Tuning a minibinder against a flavin-nucleotide-binding protein

The target, a flavin-nucleotide-binding protein from an unclassified Mesorhizobium: MQVQTMSRLQCTKFLETQRLGYLACALNDRPYVVPIYYALENNAIYSFSMPGKKVDIMRANPQAAMVVEQFSDNRSWTSVMVQGHYEELSDDADLMVERERAWSLLSKYANWWEPGALKPSGAPAEDHSHPLFYRLVIDEVVGREAVNAT

The starting binder, 65 residues long: SKYAESKFKSEEEMFDYFSKQVQKNLKNGIPYKEILVFLNFYEFESEEKERIFSRLPEKFRKLVQ

Backbone model:
Amino acid sequence: MQVQTMSRLQCTKFLETQRLGYLACALNDRPYVVPIYYALENNAIYSFSMPGKKVDIMRANPQAAMVVEQFSDNRSWTSVMVQGHYEELSDDADLMVERERAWSLLSKYANWWEPGALKPSGAPAEDHSHPLFYRLVIDEVVGREAVNAT
Amino acid sequence: SKYAESKFKSEEEMFDYFSKQVQKNLKNGIPYKEILVFLNFYEFESEEKERIFSRLPEKFRKLVQ
């Protein structure tokens, strides 16, 4: 088993094959880590959430990270971490296409949830009746993999 | 969870609803990690998640331990 550093391209291709990552954000030196569904597109990690703690933290400190892992049957593994900054996809018209794209990418992962809860609307996100869409604009990507040394 | 609290008459009704949703999806084979994604989407705190899980039948509680 040999551990090696992944290229940016390898990291990007890996991230495109996955849907579940652990989001890390922090405020006042206290970390907060939770699993999220995500989609990678155009150097950004798209995701969604109802208003609450992770969004409150990232609004106050936009520095965030996400790690994605995969283990396979032959003891090989891949681990990719992104560091980036939070951008909320607000309800204004300039971001409508981005919100609709995020919905399109993410909705297939959440089909076992209540129908319609994730669909973008024109209503302000602050009324707590529908989800917020956001992205992490990627500043850095690092990856490691363990492969059989044959 | 502000969204979830606004949809129900009481906290007990809310936790009962989400516990039933969790049980249904565990029965259908949804992995624990994705159950957590679901609950974290609604911004449930750790204590709230425990209250949801404690309402599950014993066989399903083992799947979230």

The binder's third helix lies across the site. Its Val37 rests on target Leu20, Pro35, Ile36 and Tyr37, and its Phe41 sits among target Phe48, Met50 and Trp113. Nearby, target Trp112 offers a broad ring, while target Arg19, Lys53 and Lys54 pair with acidic binder residues. All structures and binding changes here are computed predictions, not observations.

1. Is predicted binding preserved, improved or reduced following Ile30Leu/Asn40His? Result: improved, and this mutant becomes the current lead. Loop residue 30 still touches target Trp112. In helix 3, His40 keeps the contacts with target Val34 and Lys54 and also reaches target Pro35. Either mutation could be responsible.

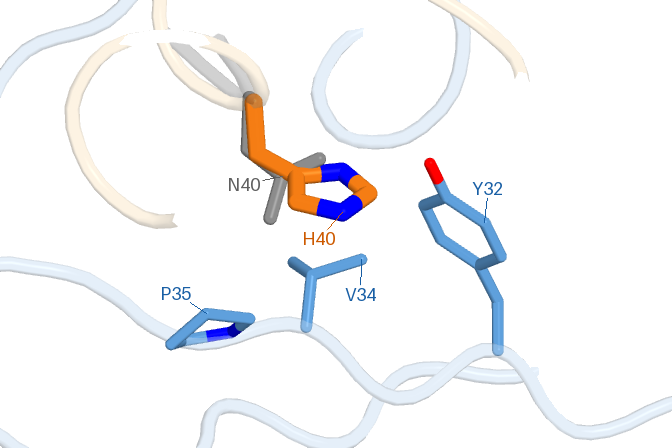
Asn40His near target Tyr32, Val34 and Pro35, with the old side chain gray, the new orange and target residues blue. Each close-up shows one of several predicted models, with close polar atoms joined by dashes; the text counts only contacts that most of the models share.

2. Is modelled complex formation favoured or disfavoured by Asn25Leu? Result: favoured, so the mutation is kept. This helix 2 position gives up a hydrogen bond to the backbone of target Trp112 but stays against that residue. A nonpolar side chain probably suits the large ring better.

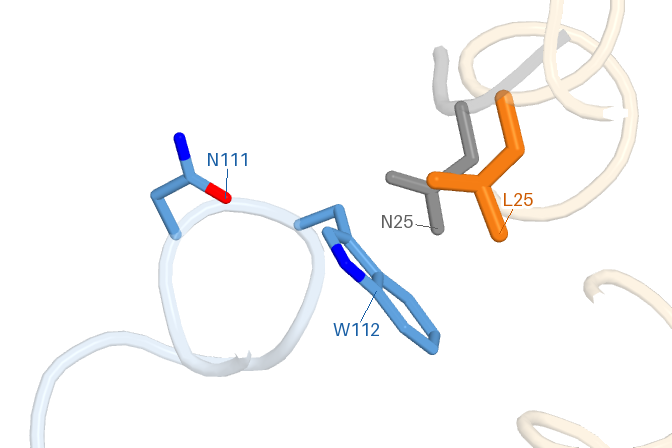
Asn25Leu beside target Asn111 and Trp112.

3. Would swapping the current lead for Tyr3Lys/Glu34Arg improve predicted binding? Result: no, a large setback. The mutant cannot be placed reliably. In the current lead, Tyr3 of helix 1 touches target Met50, and Glu34 of helix 3 forms a salt bridge with target Arg19. Arginine could repel that partner, though neither mutation is tested alone.

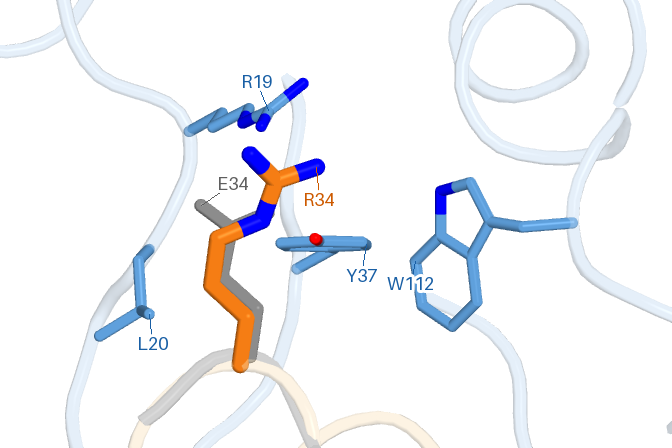
Glu34Arg overlaid on the earlier pose, near target Arg19 and Tyr37.

4. Is the target expected to be bound less tightly after Leu30Ile? Result: yes, far less tightly. Leu30 leans on target Trp112, whereas the mutant has no dependable binding position. The starting design accommodated isoleucine, so its branching may matter only alongside the newer residues.

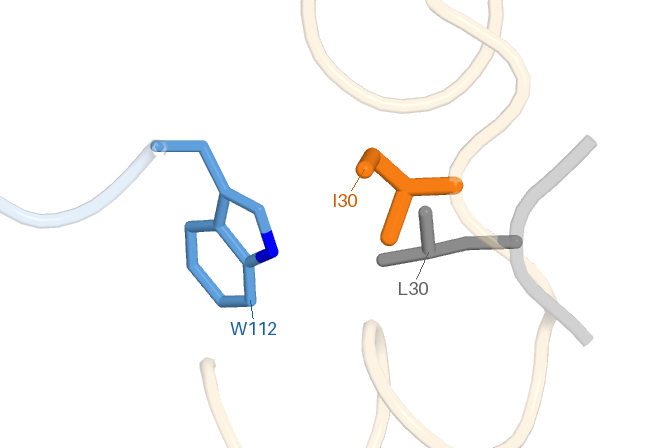
Leu30Ile beside target Trp112.

5. Suppose someone swaps in Glu43Asp. Is that a predicted upgrade for binding? Result: yes, an upgrade, and it is carried forward. The shorter loop residue loses a hydrogen bond to target Ser49 and a salt bridge to target Lys54, but nestles against target Gly52 and Lys53. Binder Glu45 gains a hydrogen bond to target Tyr32, and binder Tyr3 meets target His128, suggesting a better overall seating.

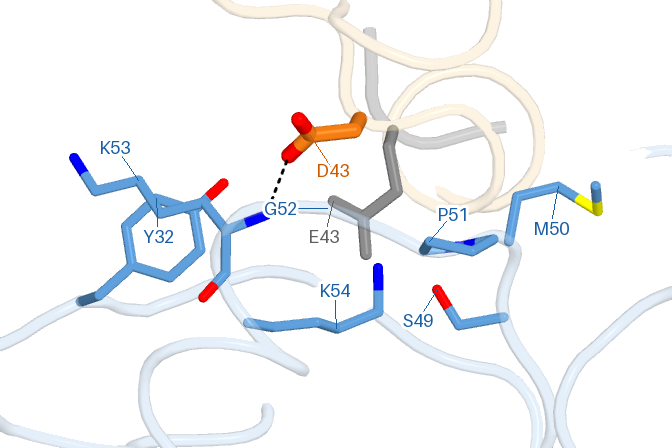
Glu43Asp with target Tyr32 and Ser49 through Lys54.

6. Is predicted binding preserved, improved or reduced following Phe41Pro? Result: greatly reduced. No credible complex emerges. Phe41 fills the pocket around target Phe48 and Trp113, and its backbone hydrogen-bonds to target Ser49 and Met50. Proline removes the aromatic ring and probably distorts that backbone.

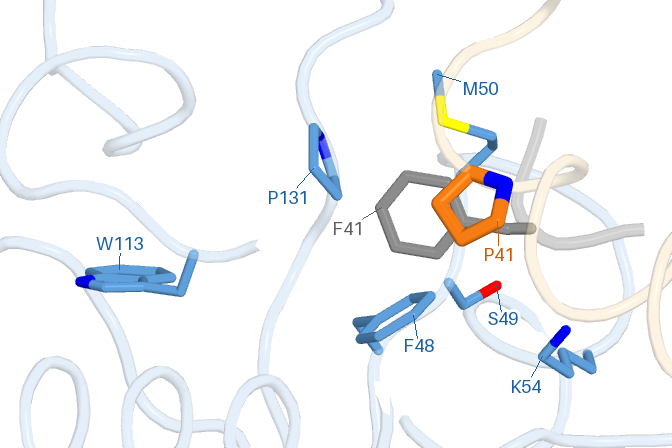
Phe41Pro among target Phe48, Met50 and Trp113.

7. Is modelled complex formation favoured or disfavoured by Phe41Tyr/Glu45Lys? Result: strongly disfavoured. The binder's placement becomes uncertain. The added hydroxyl may crowd the pocket, or lysine may fare badly in a loop that hydrogen-bonds to target Tyr32 and lies near target lysines.

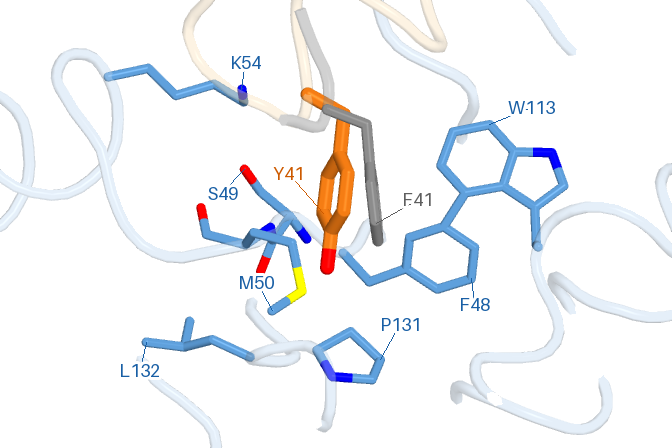
Phe41Tyr overlaid on the earlier pose, near target Phe48, Trp113 and Pro131.

8. Would replacing the current lead with His40Tyr/Phe41Leu improve predicted binding? Result: no, a major setback. Tyr40 keeps the contacts histidine makes, but Leu41 no longer presses against target Ser49, Met50 or Pro131. Binder Val37 and Glu45 also lose contacts. An underfilled pocket is plausible, although Tyr40 may contribute.

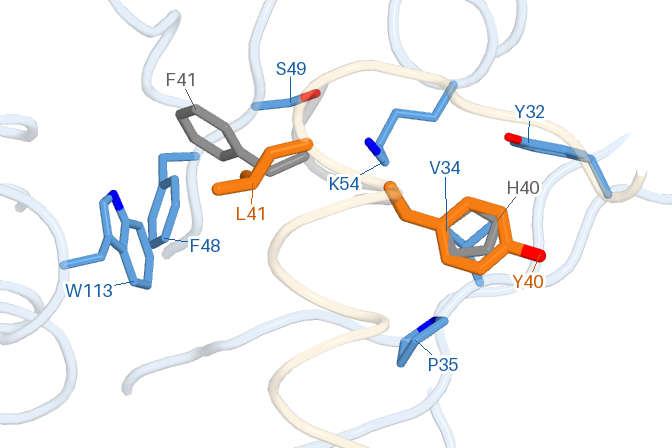
His40Tyr/Phe41Leu with target Val34, Pro35, Phe48 and Trp113.

9. Is the target expected to be bound less tightly after Lys7Gln/Glu45Ile? Result: yes, much less tightly. The mutant finds no well-defined fit. Lys7 in helix 1 only grazes target His128, so the likelier cause is that Ile45 cannot supply glutamate's hydrogen bond to target Tyr32.

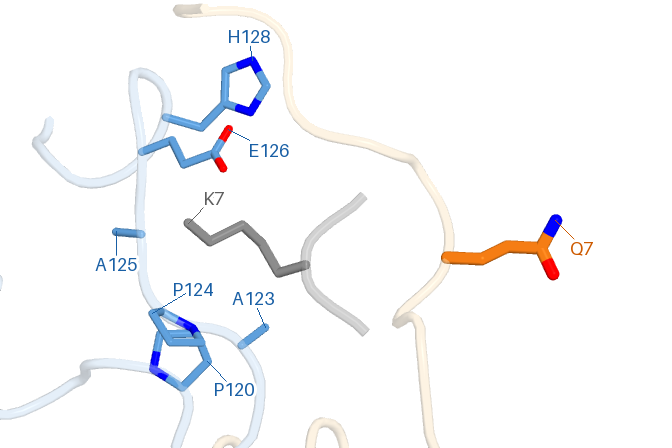
Lys7Gln overlaid on the earlier pose, near target Pro120 and His128.

10. Suppose someone swaps in Leu25Tyr/Glu34Asp. Is that a predicted upgrade? Result: no, a severe downgrade. The bound arrangement is unresolved. Tyrosine may be too bulky beside target Trp112, or aspartate too short to reach target Arg19 and Tyr37.

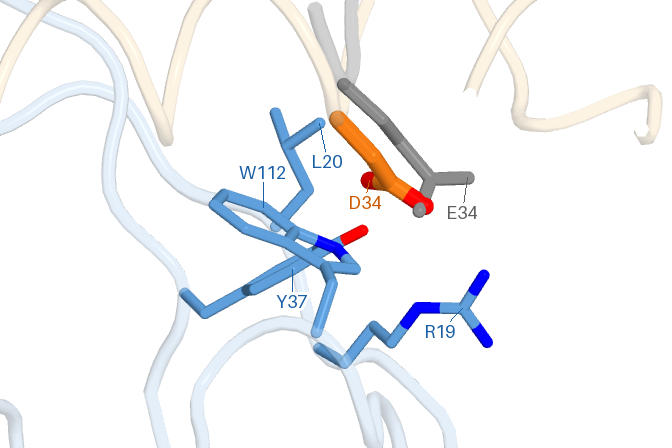
Glu34Asp overlaid on the earlier pose, near target Arg19 and Tyr37.

11. Is predicted binding preserved, improved or reduced following Tyr17Asp? Result: roughly preserved, and the current lead stays. Neither side chain at this helix 2 position holds a lasting contact with the target, which may explain the tolerance.

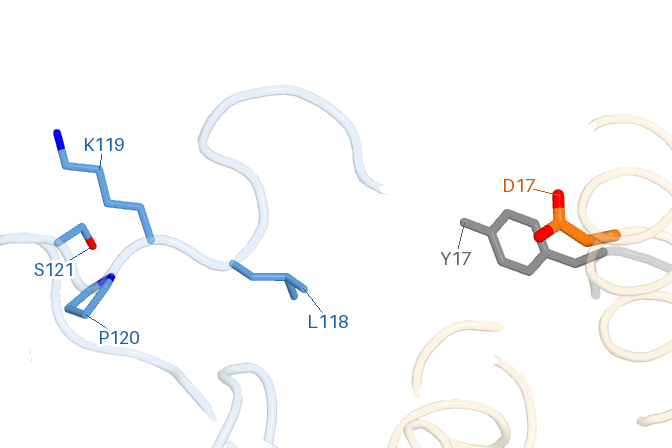
Tyr17Asp near target Leu118 through Ser121.

12. Is modelled complex formation favoured or disfavoured by Phe8Tyr? Result: neither, and the mutation is not kept. Neither ring in this loop consistently touches the target, and the contacts gained and lost elsewhere seem to balance.

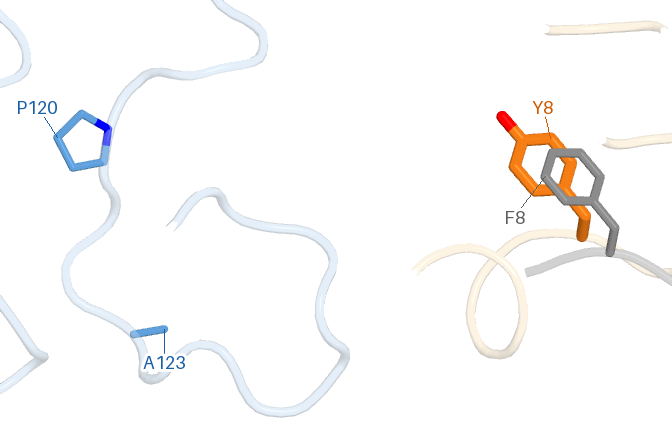
Phe8Tyr near target Pro120 and Ala123.

13. Would trading the current lead for Glu34Gln/Phe41Leu improve predicted binding? Result: no, a setback. Neutral Gln34 touches target Leu20 but loses the salt bridge to target Arg19 and the hydrogen bond to target Tyr37. Leu41 loses packing against target Met50, Trp113 and Pro131. Both losses could matter.

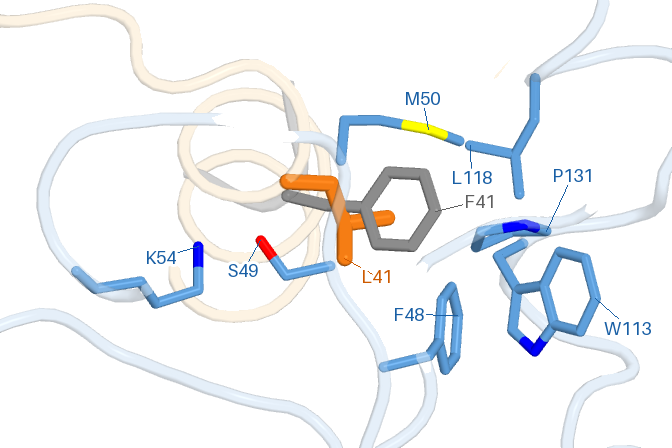
Phe41Leu among target Phe48, Met50 and Trp113.

14. Is the target expected to be bound less tightly after Tyr17Trp/Lys33Glu? Result: yes, far less tightly. No trustworthy placement is found. Tyr17 has no stable target partner, and Lys33 in helix 3 merely brushes target Leu20 and Tyr22, so the contacts do not explain the drop.

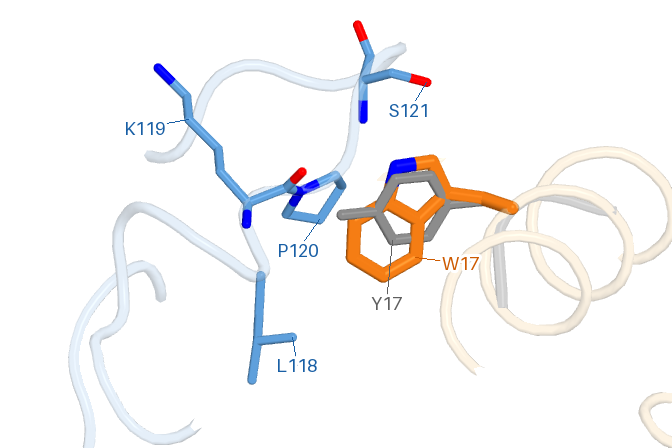
Tyr17Trp overlaid on the earlier pose, near target Leu118 through Ser121.

15. Suppose someone swaps in Phe41Thr/Asp43Glu. Is that a predicted upgrade? Result: no, a steep downgrade. Thr41 keeps the backbone hydrogen bond to target Met50 but packs only against target Phe48. Glu43 recovers its earlier polar contacts, while binder Glu34 lets go of target Tyr37. Poor pocket filling probably adds to the cost of reversing mutant 5.

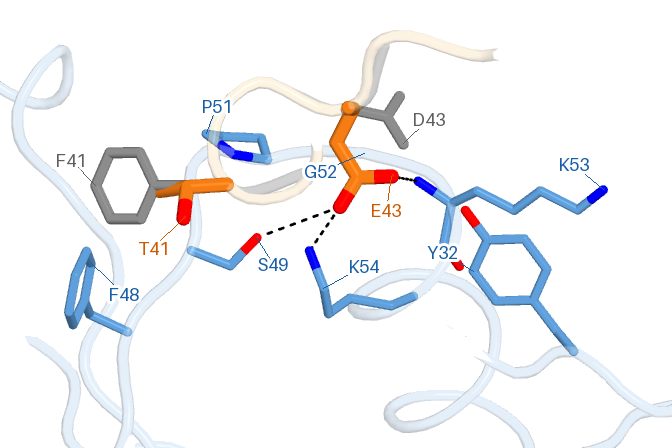
Phe41Thr/Asp43Glu with target Phe48, Ser49, Lys53 and Lys54.

16. Is predicted binding preserved, improved or reduced following Ala4Val/Lys7Phe? Result: improved, and this mutant becomes the current lead. These helix 1 positions previously made little contact. Now Val4 meets target Leu118, and Phe7 spreads over target Leu118, Pro120, His128 and Ser129. Binder Phe8, Tyr17 and Phe18 also gather around target Leu118. This hydrophobic cluster appears to outweigh binder Leu30 and Val37 losing touch with target Trp112.

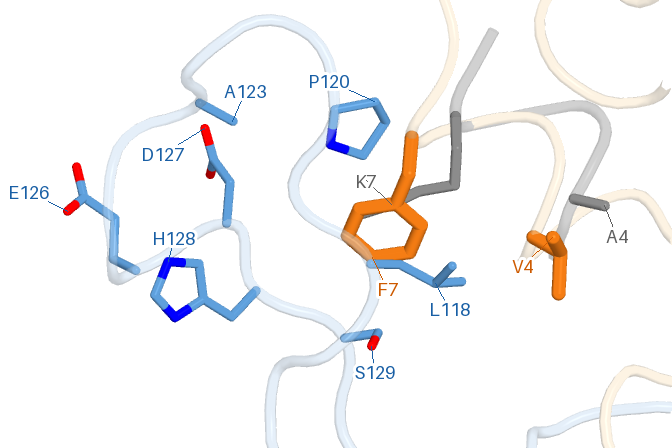
Ala4Val/Lys7Phe with target Leu118, Pro120, His128 and Ser129.

17. Is modelled complex formation favoured or disfavoured by Phe7Ile? Result: disfavoured, so Phe7 stays. Ile7 touches only target Pro120 and Ala123, and binder Val4 slips off target Leu118. The ring's breadth seems to matter beyond simple hydrophobicity.

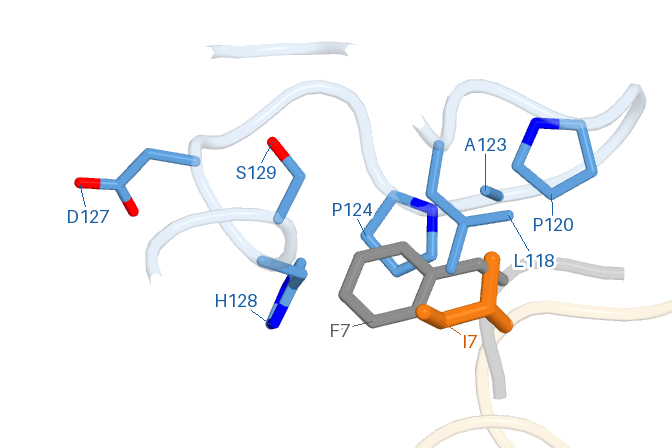
Phe7Ile near target Leu118, Pro120 and Ala123.

18. Would swapping the current lead for the Asp16Ser mutant improve predicted binding? Result: no, it is a lateral change and is not kept. This helix 2 position has no persistent target contact either way. A new contact between binder Lys33 and target Tyr22 brings no evident benefit.

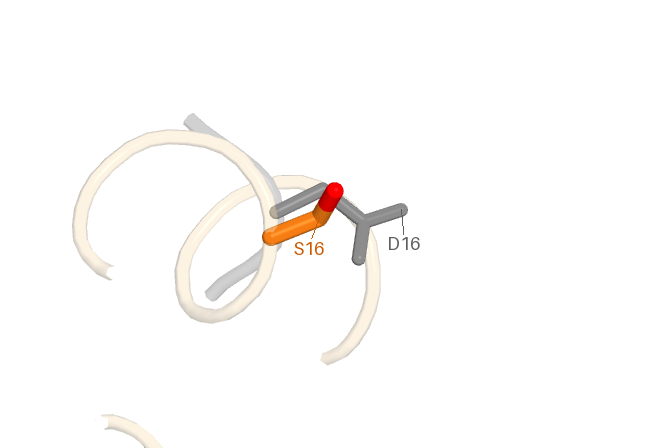
Asp16Ser, with no target residue close enough to draw.

The best design is mutant 16, which carries Ala4Val/Lys7Phe/Asn25Leu/Ile30Leu/Asn40His/Glu43Asp and is predicted to bind far better than the start.

Its sequence: SKYVESFFKSEEEMFDYFSKQVQKLLKNGLPYKEILVFLHFYDFESEEKERIFSRLPEKFRKLVQ

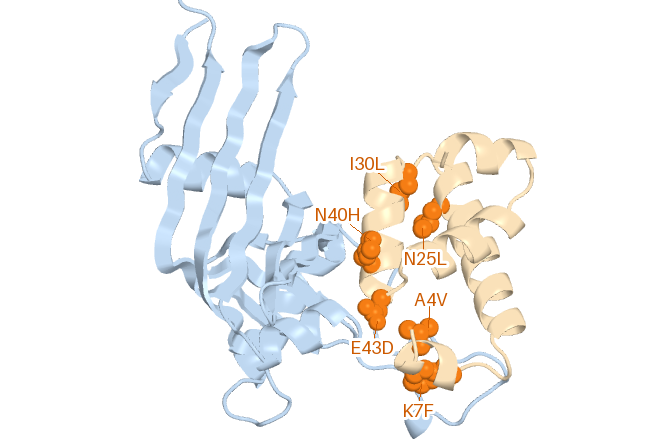
The final complex, with the target pale blue, the binder pale orange and side chains that differ from the start as orange spheres.

The predictions favour a hydrophobic centre on binder helix 3, with Val37 against the target's strands and Phe41 in the pocket by target Phe48, Met50 and Trp113. Around it, they favour binder Leu25 against target Trp112, and an aromatic Phe7, accompanied by Val4, at target Leu118 and Pro120. Leucine is preferred to isoleucine at binder position 30, while His40 fits by target Val34 and Pro35 but has no separately established benefit.

At the polar edges, the predictions favour acidic binder residues: Glu34 facing target Arg19 and Tyr37, the short Asp43 by target Gly52 and Lys53, and Glu45 at target Tyr32. They argue against replacing binder Phe41 or exchanging the ring of Phe7 for isoleucine. Changing binder Glu34 or Glu45 also looks risky, although that evidence comes entirely from double mutants.